How does a small protein grip a surface that mixes positive charges, negative charges and aromatic rings? Charged groups give up water reluctantly unless they find a partner, while rings favor close nonpolar company. That is the problem this site on a DUF309 domain-containing protein from Aquificota poses for a nanobody.

Target sequence: MRFVDVRNLIGKAFCDYLLTGDINFRNLYLSVEVPKEFENYKRERVTFYETFISGYKNFIPAKGCKEVVLLARVLNNKGYYFEAHEVVEKFWLRCDCPEKKLLQAVIQTAIANMHLENRNLKSYSRMKELALENLKPYRGVICTVEVENLKEELRKERGFLKF

Starting nanobody: QVQLQESGGGLVQPGGSLRLSCAASGSTSNIRVMGWYRQAPGKQREQVATISSGGNINYADSVKGRFTISRDNAKNTVYLQMNSLKPEDTAVYYCNALIKLASNDVEESWGQGTQVTVSS

Computed backbone of the complex, before any changes:
Amino acid sequence: MRFVDVRNLIGKAFCDYLLTGDINFRNLYLSVEVPKEFENYKRERVTFYETFISGYKNFIPAKGCKEVVLLARVLNNKGYYFEAHEVVEKFWLRCDCPEKKLLQAVIQTAIANMHLENRNLKSYSRMKELALENLKPYRGVICTVEVENLKEELRKERGFLKF
Amino acid sequence: QVQLQESGGGLVQPGGSLRLSCAASGSTSNIRVMGWYRQAPGKQREQVATISSGGNINYADSVKGRFTISRDNAKNTVYLQMNSLKPEDTAVYYCNALIKLASNDVEESWGQGTQVTVSS
């Protein structure tokens, strides 16, 4: 079991819980066994998940784009970029909605931050370009995103991105 | 404002092991990523392994399964356990930190490097 397998397993279960409130997803990431070298990672991540759920219980289950983006913003600002992209992506896949390209840009913003952490500057820049393209049809505030502020953020040369 | 001090380099035979340490001091609370890079003579510096403040780990393909990155948050120290060492692993190993500034811009800090030599 590789590191990315552990990250995906517990992170996806956490995001499924945020979207559904289904305790089975919470029980999944609490109970899963991981290799000894990743036990500290799981412990720290799960401690954060439980604290996050307690602090944002009034927004769980996140049923609309405003709630999903709000939770993702908090995750992203705390450096949990995988979970920030994942919770929006899970909602985005099911959204037959006018905001679909905006949500894609939010996802790409979180992915750009993951690339910056991995020092993949080419992919970081690529994701920002794609996000800017997806934002073109939008103005004002949509799903709690201030669109022009996000465009301005994405045009910065480097740094961790906010939405 | 972040200083990095490497230790643990040395001479080792092929198949041997070394453990590198990197202690961070100064304004360490804003460190988002720590990691190890290496540079062999005449080659470009390359990423070896990184660990983020959230615990996300990344390895170069050439070291996967042989090297393990870990951290001790109480000591602000990152470790690189290098097993099954090969002559191709011979390089100066540098610790690096990616620091988040108040503006959300990033700054890098580098250690002075520690020599690892794998030779029979």

All structures and outcomes here are computed predictions, with no experimental check. Positions run sequentially along each chain rather than following an antibody numbering scheme. Each round edits the running best and is compared with it.

What happens with N to I at position 56 and L to Y at position 98? The binder's N56, in CDR2, rests against target F3, and its L98, in CDR3, against target R119 and F160. The pair is predicted to weaken binding sharply. No reliable bound structure emerges, and the blame cannot be divided between the substitutions.

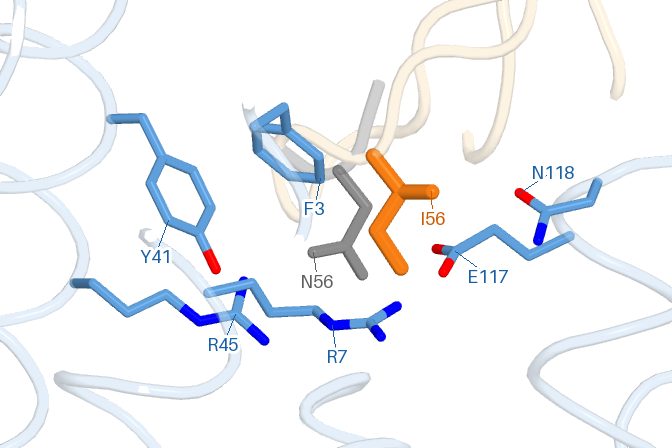
N to I at position 56 near target F3, R7 and E117, with the old side chain gray, the new one orange and target residues blue. Throughout, dashed lines are the polar contacts of just the one model drawn; only those that persist from model to model count as bonds in the text.

How about N to G at position 104? This CDR3 asparagine makes a backbone-to-backbone hydrogen bond with target F160 and touches target K162. The modelled interaction gets weaker, and the binder's placement becomes uncertain. Glycine can make the same backbone bond, but its flexibility may unsettle the loop.

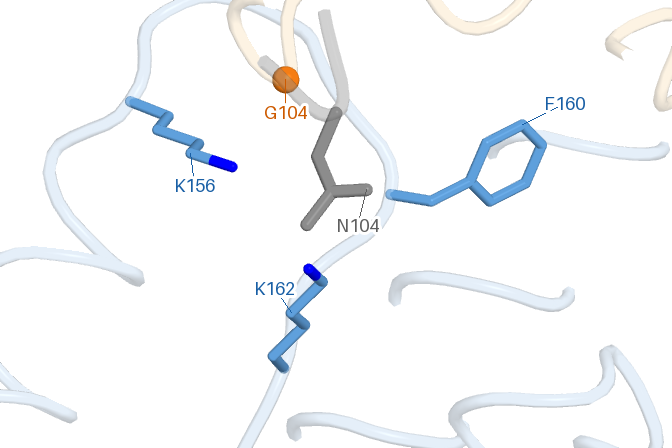
N to G at position 104, with target K156, F160 and K162.

Does N to Y at position 56 suit the spot beside target F3? It is expected to hurt. The tyrosine lies against target R7 instead, and the binder's N104 loses touch with target K162. The ring may be too big to sit where asparagine does.

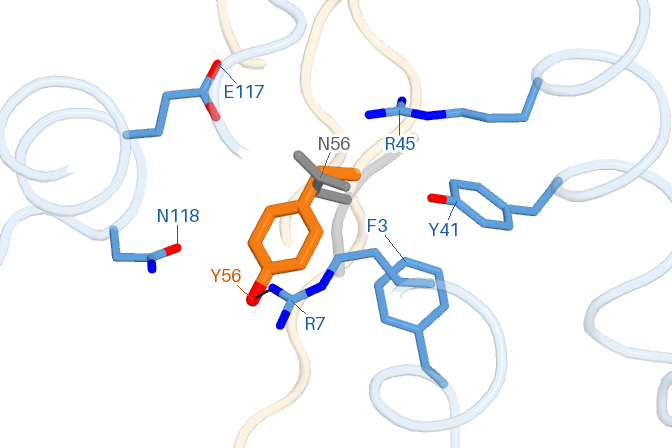
N to Y at position 56, with target F3, R7 and Y41.

What does N to Q at position 58 do, where CDR2 only grazes target N118? It is predicted to be tolerated, with no clear gain. The longer amide settles against N118 while binder N104 slips from target K162, and the starting design stays.

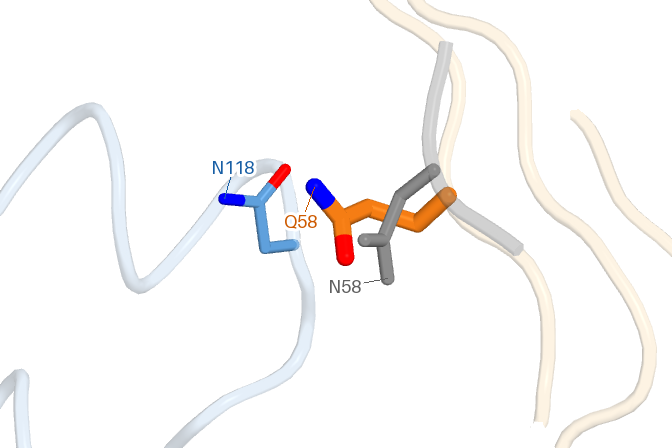
N to Q at position 58, with target N118.

And A to V at position 97, a CDR3 residue with no lasting target contact? Predicted binding is about unchanged, so alanine stays. Valine merely brushes target R119, probably too lightly to matter, and binder N104 again leaves target K162.

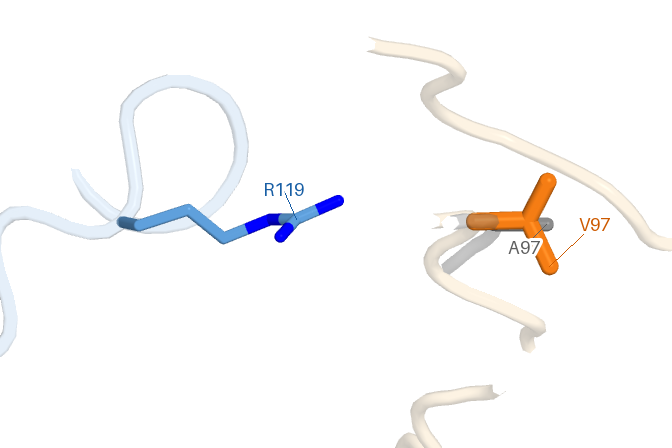
A to V at position 97, with target R119.

What follows from R to K at position 32 with A to W at position 97? In CDR1, R32 hydrogen-bonds to target Y81 and leans on target F160, while A97 has no steady partner. The modelled interaction gets much weaker, with no dependable docking. Lysine may fail to reproduce arginine's contacts, or tryptophan may crowd the base of CDR3.

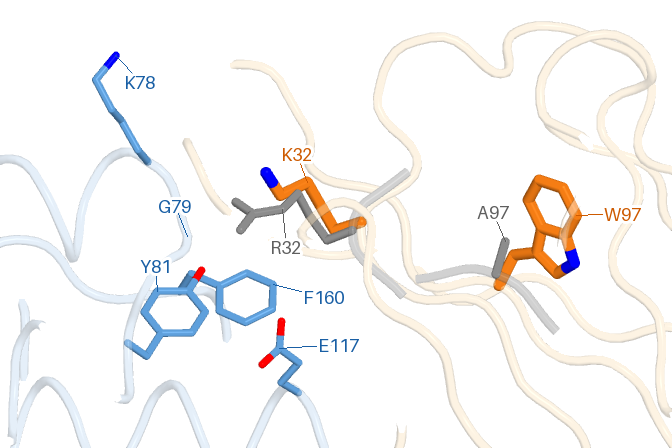
R to K at position 32 and A to W at position 97, with target Y81, E117 and F160.

Does D to Q at position 105 matter, when this CDR3 aspartate only skims target R158 and G159? It is predicted to weaken binding, and the complex becomes uncertain. Such light contacts explain little, though the negative charge may complement this basic stretch of the target.

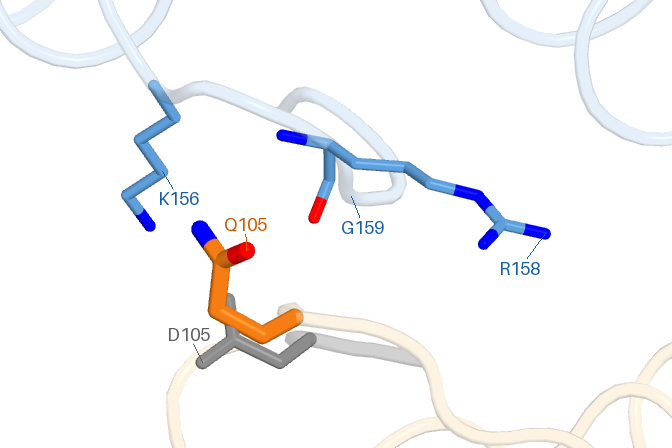
D to Q at position 105, with target K156, R158 and G159.

How do N to S at position 58 and L to W at position 98 fare? The asparagine grazes target N118, and the leucine sits against target R119 and F160. Together they are predicted to be severely damaging, leaving no trustworthy arrangement of the chains. A bulky ring at the more engaged position is a plausible cause, but it is not tested alone.

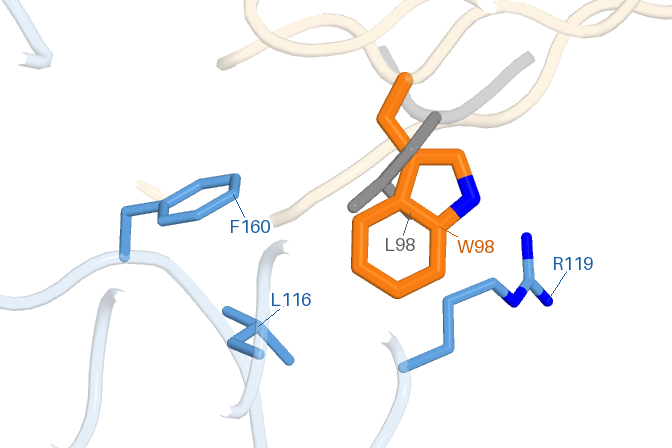
L to W at position 98, with target L116, R119 and F160.

What about G to R at position 54, where the CDR2 backbone hydrogen-bonds to target R45? This is predicted to strengthen binding greatly, and it becomes the running best. Arginine keeps that bond, adds one to the backbone of target K78, and lies along target G79 and Y80. Binder S52 also gains a hydrogen bond to target E117. The long side chain apparently reaches surface that glycine leaves unused.

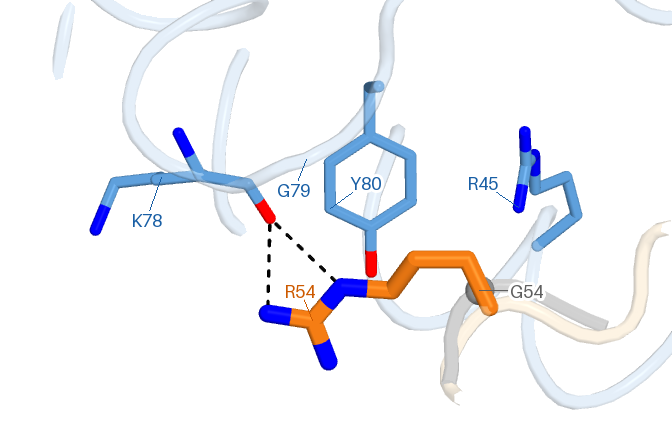
G to R at position 54, with target R45, K78, G79 and Y80.

How does this design take N to K at position 56 with N to G at position 104? N56 now touches target F3 and E117, and N104 keeps its backbone bond to target F160. The combination is expected to hurt badly, and no convincing complex forms. Glycine was already unfavorable alone, so lysine's share is unclear.

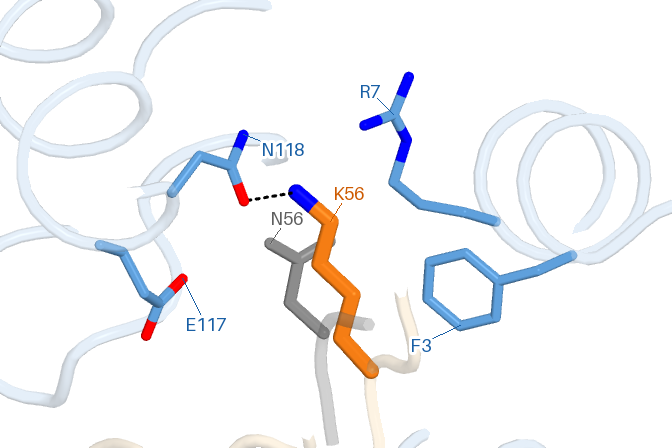
N to K at position 56, with target F3, R7, E117 and N118.

What does N to R at position 56 do by itself, in that same spot against target F3 and E117? The modelled interaction gets far weaker. Arginine hydrogen-bonds to target N118 but brings its positive charge close to target R7. Repulsion probably compounds the cost of a larger side chain.

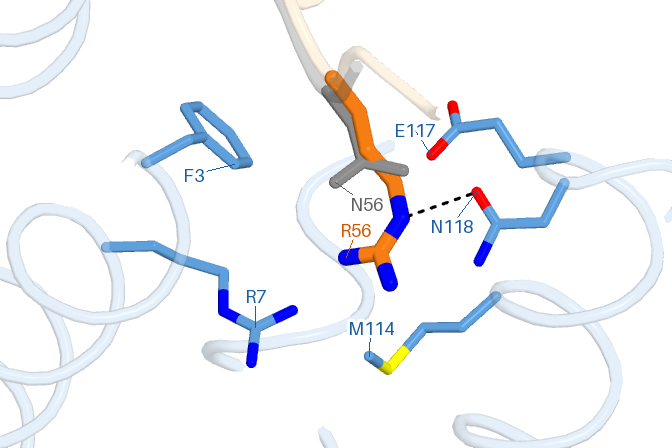
N to R at position 56, with target F3, R7, E117 and N118.

What comes of G to F at position 55 with N to D at position 104? The CDR2 glycine hardly reaches target F3 and Y41, and the asparagine bonds to the backbone of target F160. The pair is predicted to be advantageous, and both join the running best. Phenylalanine covers target N40, Y41 and E44. Aspartate keeps the backbone bond and forms a salt bridge with target K162, despite the like charge of target E153 nearby. Binder I57 gains target F38, while a few contacts lapse, including the hydrogen bond from binder S52 to target E117. Added packing, charge pairing or both could explain the gain.

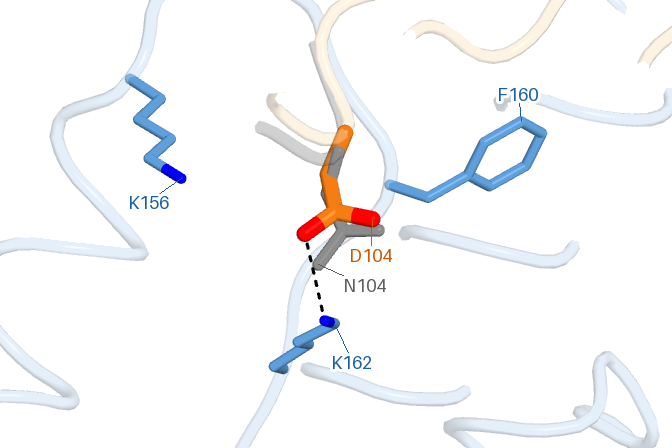
N to D at position 104, with target K156, F160 and K162.

Where do R to Y at position 32 and T to K at position 50 lead? R32 engages target Y81 and F160, while T50, in CDR2, lightly touches target E117 and R119. They are predicted to weaken binding greatly. Tyrosine keeps F160 but trades the bond to Y81 for one to E117, and lysine bonds to the backbone of target N118. Binder Q47 loses its own bond there, and binder V33 and S52 leave E117, so the new contacts seem to displace useful ones.

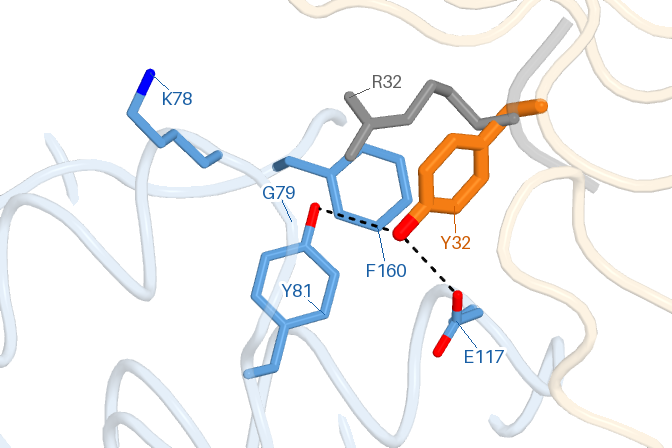
R to Y at position 32, with target Y81, E117 and F160.

What of N to L at position 56 with L to D at position 98? Here N56 touches target F3 and hydrogen-bonds to target R45 and E117, while L98 rests on target R119 and F160. The result is predicted to be very damaging, with no settled binding mode. Leucine cannot make asparagine's side-chain hydrogen bonds, and aspartate is a poor nonpolar partner, so either could be responsible.

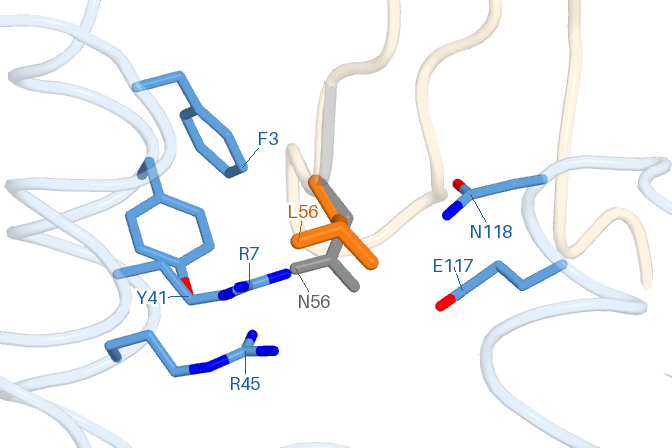
N to L at position 56, with target F3, R45 and E117.

How does N to W at position 56 compare with asparagine's hold on target F3, R45 and E117? It is expected to hurt. Tryptophan spreads over target F3, R7, Y41, F82 and M114, and binder R32 and N58 gain polar contacts. However, binder R54 loses its backbone bond to target R45, binder F55 leaves target E44, and binder S52 leaves target E117. The large ring seems to win its contacts by shifting the rest of CDR2.

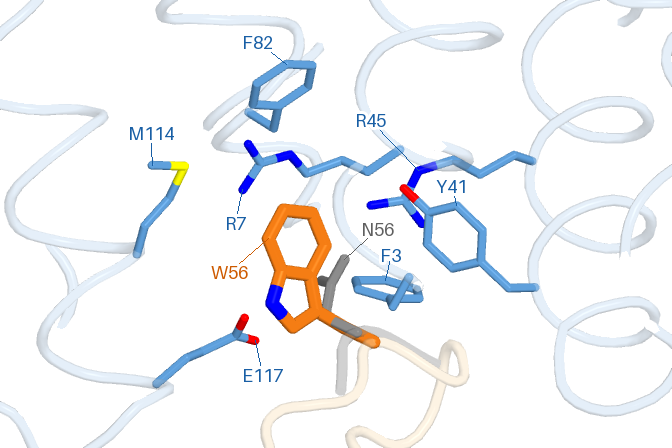
N to W at position 56, with target F3, R7, Y41, F82 and M114.

What is the effect of E to D at position 108? This CDR3 glutamate lies against target R119 and forms salt bridges with it and target R158. The modelled interaction gets stronger, and the substitution enters the running best. Aspartate retains both bridges, and binder S103 gains a backbone hydrogen bond to target K156. The shorter side chain may let the loop seat better.

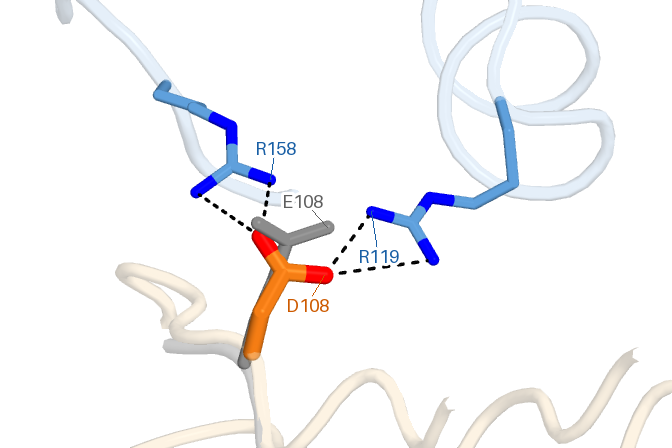
E to D at position 108, with target R119 and R158.

Does N to T at position 58 change anything, with the asparagine now resting on target N118? Predicted binding holds roughly level, and asparagine stays. Threonine makes the same contact, suggesting that several polar side chains serve equally here.

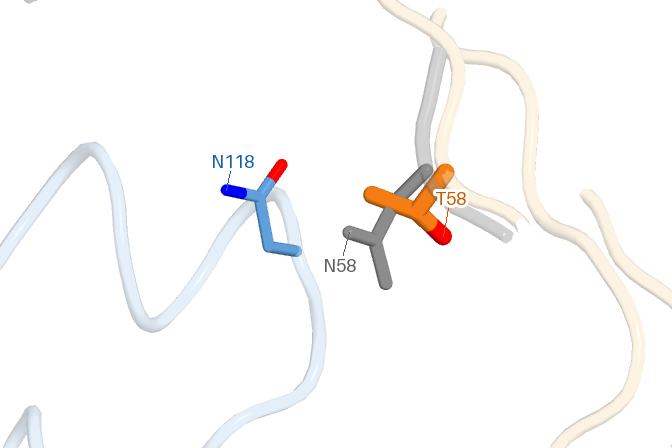
N to T at position 58, with target N118.

The best design overall carries G to R at position 54, G to F at position 55, N to D at position 104 and E to D at position 108. It is predicted to bind much more strongly than the start, through a confidently modelled interface.

Final nanobody: QVQLQESGGGLVQPGGSLRLSCAASGSTSNIRVMGWYRQAPGKQREQVATISSRFNINYADSVKGRFTISRDNAKNTVYLQMNSLKPEDTAVYYCNALIKLASDDVEDSWGQGTQVTVSS

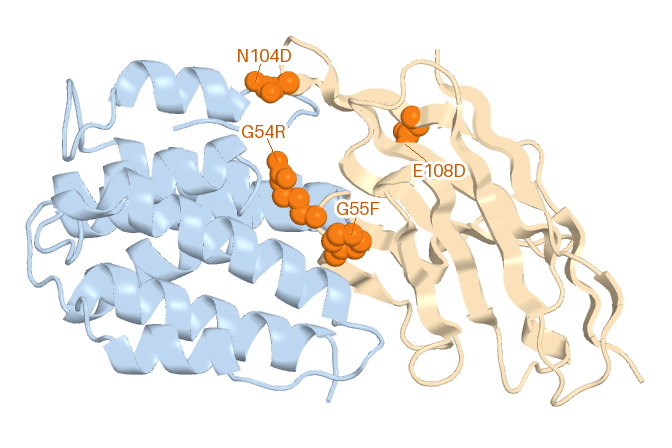
The whole final complex, with the target pale blue, the binder pale orange and side chains that differ from the start as orange spheres.

So what does this target want? In CDR2, the predictions favor arginine at 54, which reaches target K78 and Y80 and, in the final model, pairs with target E44. They favor a compact asparagine at 56 beside target F3 and E117, while 58 accepts glutamine or threonine too. In CDR3, they favor aspartate at 108 facing target R119 and R158, and keeping it at 105. Phenylalanine at 55 against target Y41 and aspartate at 104 against target K162 are supported only as a pair.

Binder R32 and L98, both on target F160, look worth keeping, although they were only changed alongside other residues. The predictions argue against glycine at 104, large rings or a positive charge near target R7 at position 56, and new contacts that cost their neighbors established ones.